Mutating a minibinder against a pentatricopeptide repeat protein

The target is a pentatricopeptide repeat-containing protein from Fagaceae, the beech and oak family. The site lies near the C-terminal end of the sequence shown, across several helices and their connecting loops.

Target sequence: MQDCGECPSPQTYAILLDGFCKKQKIGEAMALFQEMEDKKLDHNIVIYSILINGLCNIKKLTAARELFNSLPLKGLRSNVWTYTIMIKGLCKEGLIVEACELLKKMDGNGCSPNDCTYNTLIQGLLQRNETSKAMEFVKIMVGKGFSANASTASMLIDLISADLGDKVLKELLQ

Starting binder, 81 residues: SESSEDDSEESEEFKKKLKKLFELLYELLGNKYPEVFEFYRKEIENNDDLSIEEFKEIMLEKLKILKKLIEKKMKEKEENQ

Predicted structure:
């Protein structure tokens, strides 16, 4: 029987859910999430973003996408963090066209991509050998005044070093 | 090598591309490491006599040094957290 006098805060549930997801115990995370729904505590975008991230990390992209797409029906609006999680998951599964389209949809949905969003997409594209698309978004990122983080810069330097004075330079400097 | 005017034009075009590349890298890094990029700019300007292949080798070495510097600063930031 639940103790009505001491319900965990939404932040406490978020910490527990994140812990289960990081340990790849998604079954336990979903059970805890069901408990939160039974208590009518599921109005928090942070909770859903943690679950979506957990599902992406165990390659359950279909489930992650379904949960992401259900957010409007639950009265929840995705934030930059939520979109960035999905973009990362899509890239990990090789769905680069969809990842790029999702970033472009962020602006149309009133959610501007930030430094982390662009770096996440660019890293995903480079890891999937999508050099031409990656360079396109590098130009967009710089044009918006954002910067490469250390991981992105290292990947770009490796790419340039392997292809110095050739195809990559032409696309980058176009 | 036995190059003609065409080889000289290719070398100048390559140097122009490298100047643009390093300026873009400077912007990409948020205008960090100004002394490093000043050194790279001077290296490009001061090596008019090098072949394209010699210039590529020099630039590859400089890119490796830049990468190590970026990785070193990333490790220092993690240790200080």
């Amino acid at each position: 029987m639940q103790d009505c006098g001491e319900c965990p805060s939404p932040q406490t549930y978020a910490i527990l859910l994140d812990g289960f997801c990081k340990k790849q115990k998604i079954g336990e995370a979903m059970a805890l999430f069901q408990e939160m729904e039974d208590k009518k505590l599921d109005h928090n975008i942070v909770i859903y973003s943690i679950l979506i991230n957990g599902l992406c990390n165990i390659k359950k992209l279909t489930a992650a996408r379904e949960l992401f797409n259900s957010l409007p029906l639950k009265g929840l609006r995705s934030n930059v963090w939520t979109y960035t999680i999905m973009i990362k998951g899509l890239c990990k599964e090789g769905l680069i066209v969809e990842a790029c389209e999702l970033l472009k949809k962020m602006d149309g949905n009133g959610c501007s991509p930030n430094d982390c969003t662009y770096n996440t997409l660019i890293q995903g594209l480079l890891q999937r050998n999508e050099t031409s698309k990656a360079m396109e978004f590098v130009k967009i990122m710089v044009g918006k005044g954002f910067s490469a983080n250390a991981s992105t810069a290292s990947m770009l330097i490796d790419l340039i070093s392997a292809d110095l004075g050739d195809k990559v330079l032409k696309e980058l400097l176009q | 090598s036995e190059s003609s005017e065409d080889d000289s034009e290719e070398s100048e075009e390559f140097k122009k591309k490298l100047k643009k590349l390093f300026e873009l890298l400077y912007e990409l890094l948020g205008n960090k490491y100004p002394e490093v990029f000043e050194f790279y700019r001077k290296e490009i300007e001061n090596n008019d006599d090098l072949s394209i292949e010699e210039f590529k080798e020099i630039m590859l070495e400089k890119l490796k040094i830049l990468k190590k510097l970026i990785e070193k600063k990333m490790k220092e930031k993690e240790e200080n957290q």

Every structure and binding effect described here is computed, not measured. Each variant is compared with the template, the best design so far. Mutated residues always belong to the binder.

Problem. What does L29->I do in helix 1?

Solution. It is predicted to be damaging. L29 only grazes target S147 and A153, yet the variant cannot be placed reliably. Isoleucine branches close to the backbone and may suit this helix position poorly.

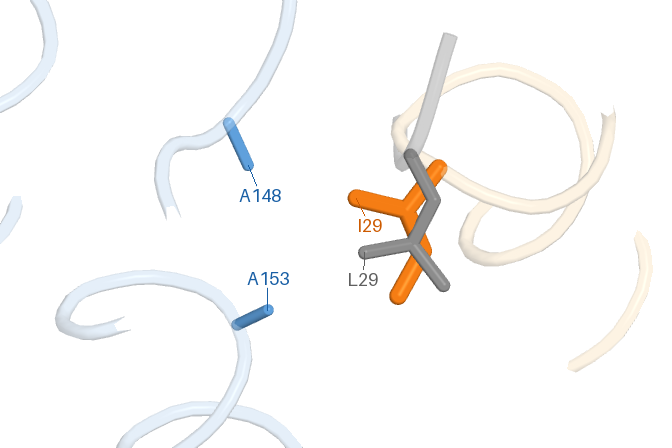
L29->I near target A148 and A153, with the old side chain gray, the new one orange and target residues blue. The close-ups each come from a single predicted structure, whose polar contacts are dashed; the description keeps to bonds found in a majority of the models.

Problem. How do K20->Y and L28->F in helix 1 fare with G30->A in the following loop?

Solution. Predicted affinity falls sharply, and the binding mode becomes uncertain. In the template, K20 touches target L173, G30 brushes S147, and L28 nestles against V138, V142, A148 and L156, with a backbone hydrogen bond to A148. A ring may crowd that space, though any of these mutations could be responsible.

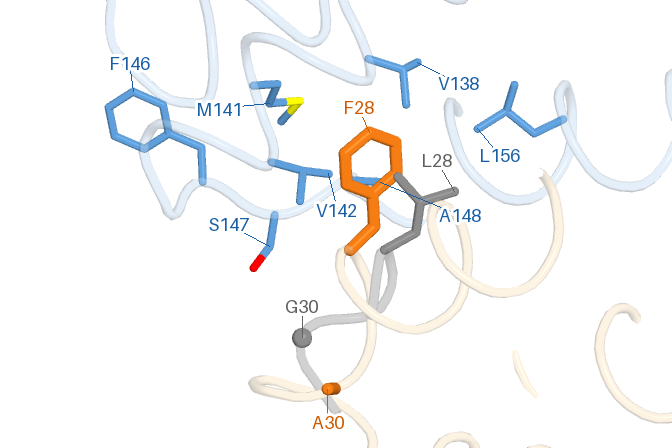
L28->F and G30->A by target V138, V142, S147, A148 and L156.

Problem. What follows from K56->L, L63->R and K67->R in helix 3?

Solution. The variant scores far below the template, with no dependable pose. Originally K56 meets target L164, L63 covers I157 and S161, and K67 forms a salt bridge with D158. Placing a charge against hydrophobic I157 is a plausible but unproven cause.

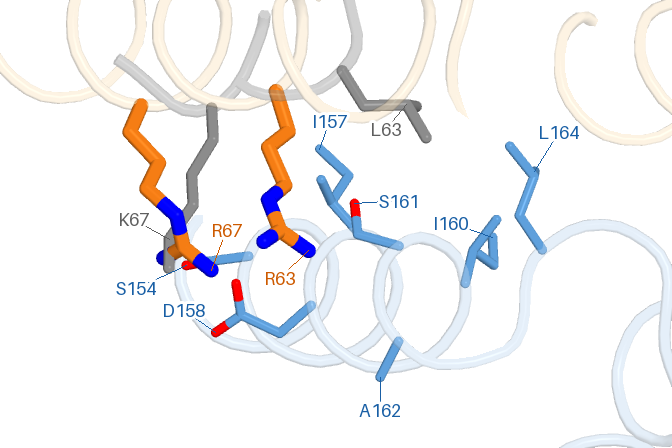
K67->R and L63->R overlaid on the template's pose, near target I157, D158 and S161.

Problem. Does K72->E, a charge reversal in helix 3, matter?

Solution. It is predicted to be strongly advantageous and enters the template. Neither side chain steadily touches the target. Elsewhere, binder K17 leaves target L173 for L169, a salt bridge with D166 and a hydrogen bond to the L164 backbone, while binder F14 and L28 lose packing on target G165 and A148, respectively. The effect appears indirect, perhaps through reduced repulsion in this lysine-rich helix.

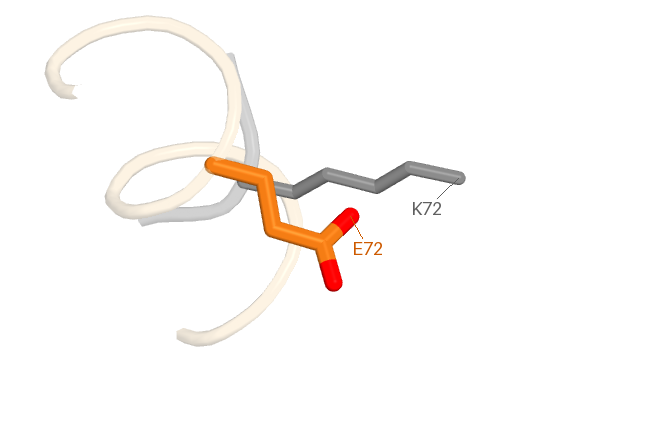
K72->E, with no target residue close enough to draw.

Problem. What happens when helix 1 takes K17->E, K20->R and L24->F?

Solution. Predicted affinity rises, and all three carry forward. Where L24 only skimmed target L169, F24 rests on V138, V142 and L172. R20 leans more firmly on L173, and binder L28 regains packing on target A148 and L156. E17 gives up the lysine's salt bridge and hydrogen bond. Fuller hydrophobic coverage may outweigh that loss, although no mutation is tested alone.

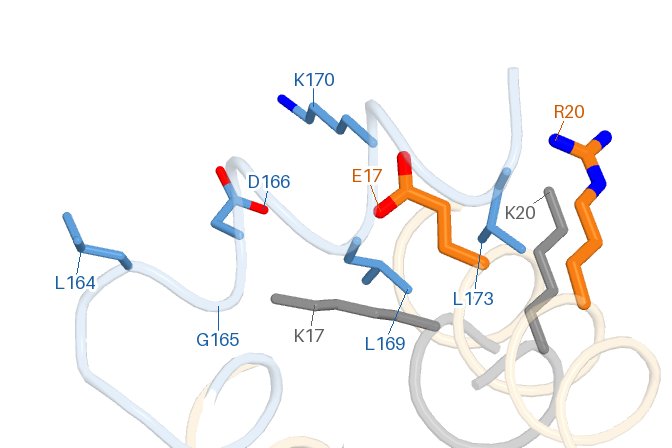
K17->E and K20->R near target D166, L169, K170 and L173.

Problem. Consider L28->Q and L29->Q in helix 1, with L63->F in helix 3. What results?

Solution. The predicted effect is strongly negative. Both glutamines hydrogen-bond to the backbone of target A148, but position 28 loses V142 and L156. F63 keeps the leucine's partners, I157 and I160. The polar bonds seem a poor exchange for hydrophobic packing.

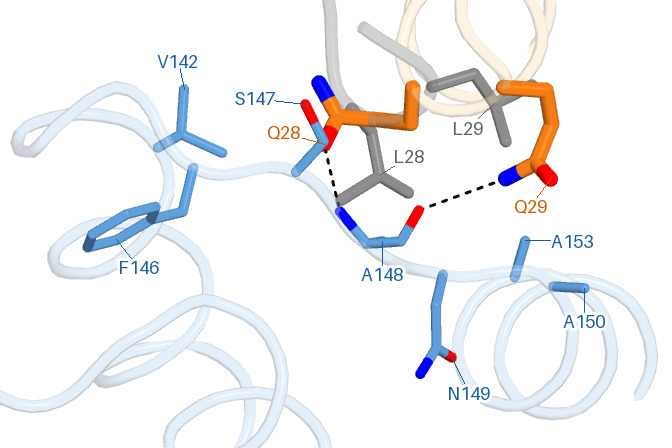
L28->Q and L29->Q around target V142, S147 and A148.

Problem. How does helix 3 respond to L66->M?

Solution. This mutation is expected to reduce affinity greatly. Both residues lie against target I157, so the contacts do not explain the drop. Methionine's greater flexibility may carry a cost.

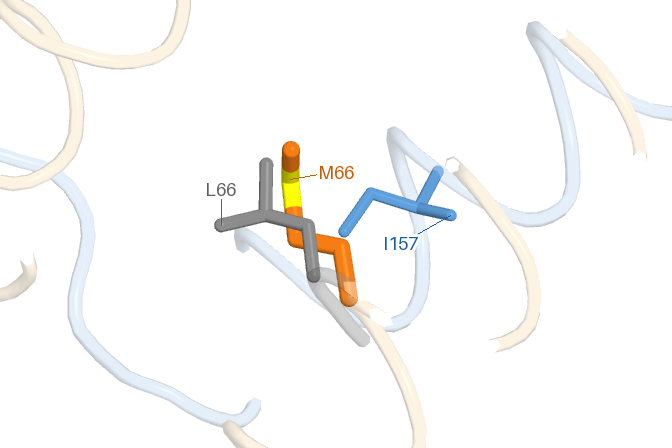
L66->M beside target I157.

Problem. What about E27->D, L28->M and L29->M in helix 1?

Solution. Together they are predicted to be very damaging. M28 keeps target A148 and L156 and reaches V138 and A153, while M29 remains peripheral. However, the shorter D27 scarcely reaches target V142, and binder M28 and F24 both lose their packing there. Uncovering that valine may be the trouble.

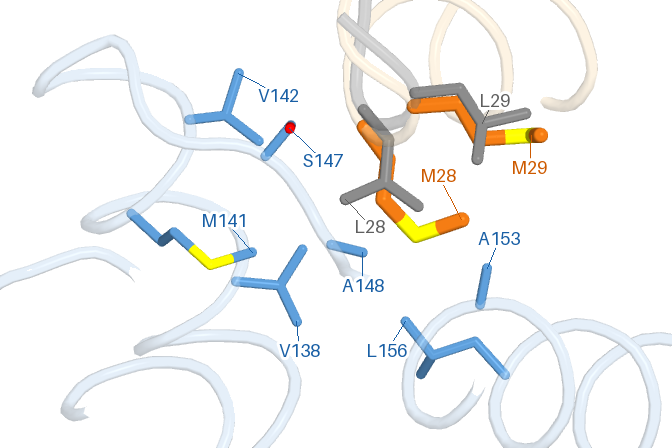
L28->M and L29->M near target V138, V142, A148, A153 and L156.

Problem. Where do F24->I and L28->A in helix 1, plus I70->L in helix 3, lead?

Solution. Predicted affinity falls steeply. I24 abandons target V138, V142 and L172, A28 retains only its backbone bond to A148, and L70 leaves A150. Binder L25 picks up target L156 and I157, apparently too little to replace so much nonpolar contact.

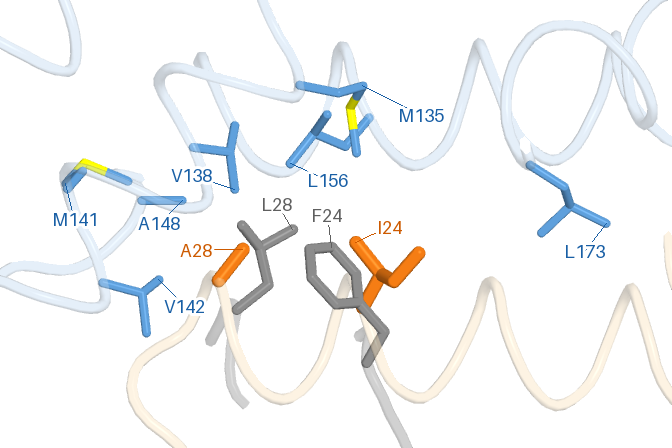
L28->A and F24->I facing target V138, V142, A148 and L156.

Problem. What does L28->K do by itself?

Solution. It scores far below the template, and no trustworthy complex emerges. The leucine sits against target V142, A148 and L156, nonpolar neighbors that presumably cannot compensate for burying a charge.

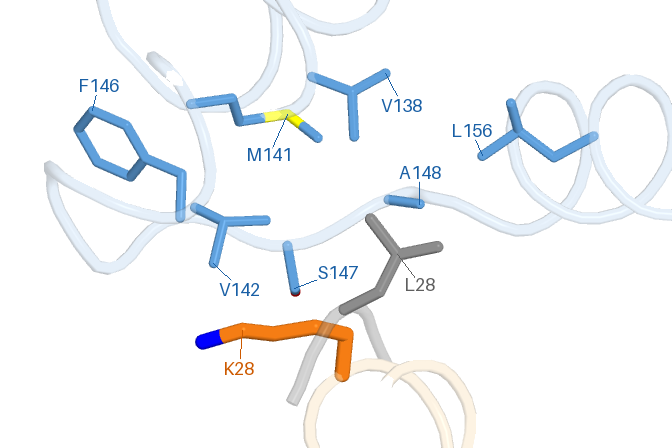
L28->K among target V138, V142, A148 and L156.

Problem. What comes of E45->S in helix 2, with I65->V and M74->I in helix 3?

Solution. The set is predicted to be tolerated, with essentially no change, and the template stays. Positions 45 and 65 have no lasting target contact, and I74 covers target A150 as methionine does.

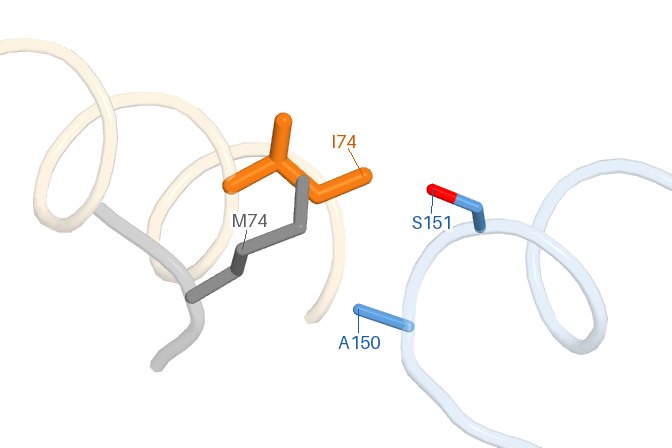
M74->I beside target A150 and S151.

Problem. And if M74->I accompanies F14->M and K19->L in helix 1?

Solution. The predicted effect is markedly negative. I74 still meets target A150, position 14 loses a faint touch on L169, and position 19 stays off the interface. The previous variant's tolerance of I74 points toward the helix 1 mutations, but the contacts offer little explanation.

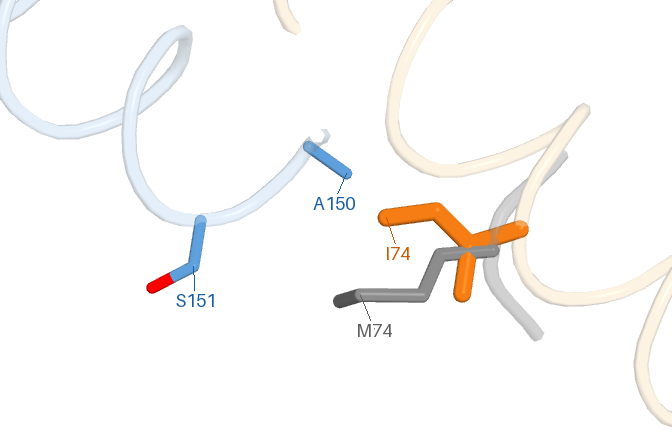
M74->I next to target A150 and S151.

Problem. What is the effect of L21->F in helix 1?

Solution. It is expected to reduce affinity. F21 keeps target I160 and L169 and adds L172, but binder L28 comes away from target V142 and L156. The ring may shift the helix, gaining locally at a cost farther along.

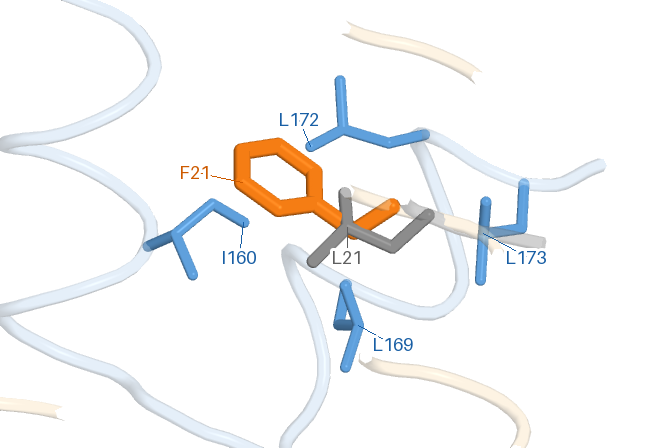
L21->F against target I160, L169 and L172.

Problem. How do E17->K and F24->Y in helix 1 combine with L63->I in helix 3?

Solution. They score far below the template and yield no reliable pose. Earlier templates accommodate K17, so suspicion falls more on a hydroxyl near target V138, V142 and L172, or on altered branching against I157 and I160. Neither is isolated.

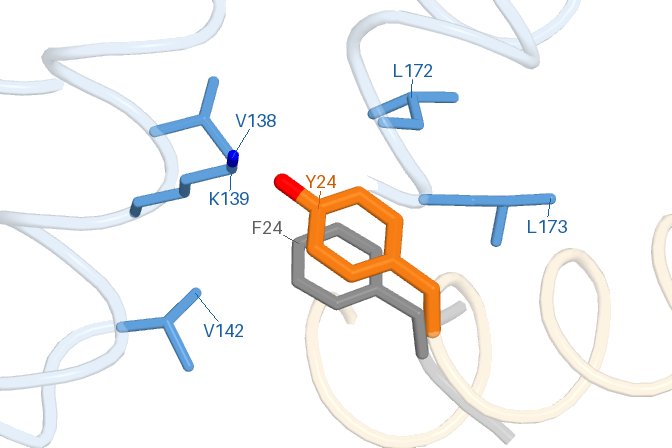
F24->Y near target V138, V142 and L172.

Problem. What happens with L21->R?

Solution. Predicted affinity drops a long way. R21 retains target I160 and L169, extends to L164 and L173, and hydrogen-bonds to the I160 and D163 backbones. Yet binder F24 and L28 both lose target V142. As with phenylalanine, a larger residue here seems to disturb the rest of helix 1.

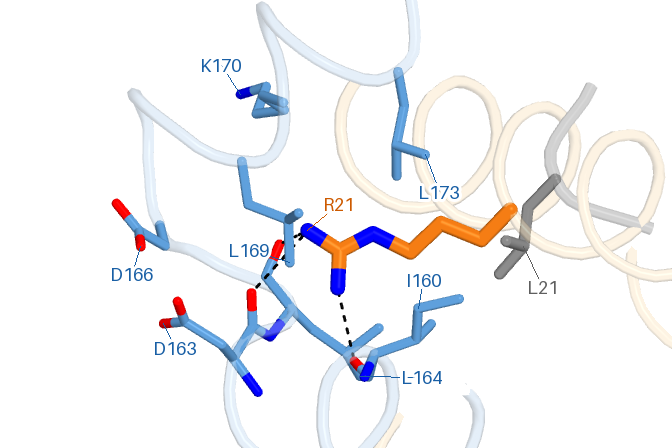
L21->R among target I160, D163, L164, L169 and L173.

Problem. What does I70->V do in helix 3?

Solution. Its predicted effect is neutral, and the template is unchanged. The shorter valine trades packing on target A150 for light touches on A150 and A153, suggesting that the extra carbon is dispensable.

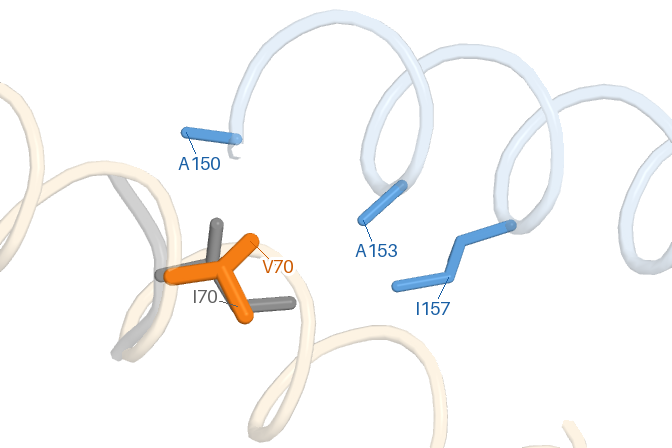
I70->V near target A150, A153 and I157.

Problem. What if I70->V joins F22->I and E27->R in helix 1?

Solution. The combination is expected to enhance affinity and becomes the template. V70 now settles on target A150 and A153, R27 only brushes V142 and S147, and position 22 remains off the interface. Binder M59, L63 and M74 gain contact with target L164, S161 and N149, respectively. Since valine alone is neutral, the other mutations probably contribute, perhaps by reseating helix 3.

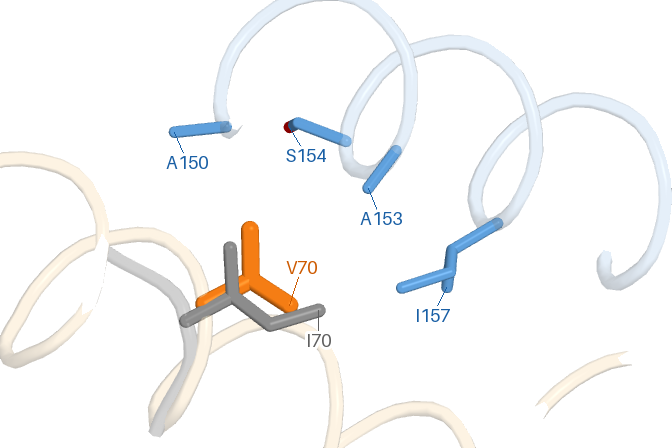
I70->V facing target A150, A153, S154 and I157.

That variant is the best overall, with a confidently modelled interface and predicted affinity far above the start. It carries K17->E, K20->R, F22->I, L24->F, E27->R, I70->V and K72->E.

Final sequence: SESSEDDSEESEEFKKELKRLIEFLYRLLGNKYPEVFEFYRKEIENNDDLSIEEFKEIMLEKLKILKKLVEEKMKEKEENQ

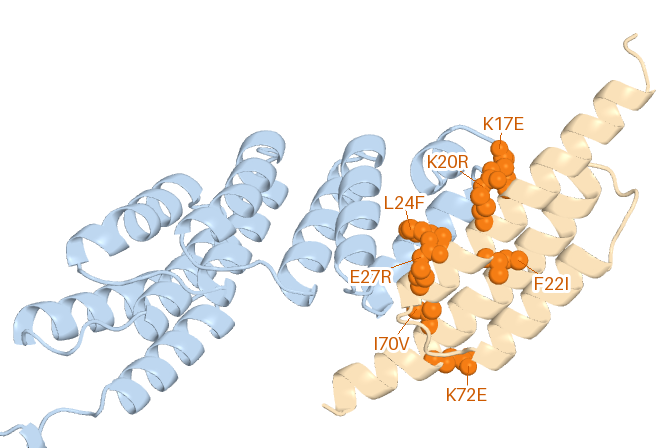
The final complex, with the target pale blue, the binder pale orange and mutated side chains as orange spheres.

What does this target want? The predictions favor a hydrophobic face built from binder helices 1 and 3. In helix 1, that means leucine at 21 against target I160 and L169, phenylalanine at 24 over V138, V142 and L172, and leucine at 28 against A148 and L156, with its backbone bonded to A148. In helix 3, binder L60, L63 and L66 cover the target surface formed by I157, S161 and L164, while valine or isoleucine at 70 and methionine or isoleucine at 74 suit A150.

Charged residues border this face in the final model. Binder E17 pairs with target K170 and binder K67 with target D158, while binder E71 and E78 hydrogen-bond to target S154 and the A150 backbone. Away from the interface, glutamate is favored over lysine at 72.

The predictions argue against bulk at 21, positive charge at 21 or 28, and even the conservative L29->I and L66->M. They disfavor new local contacts that come at the expense of packing elsewhere.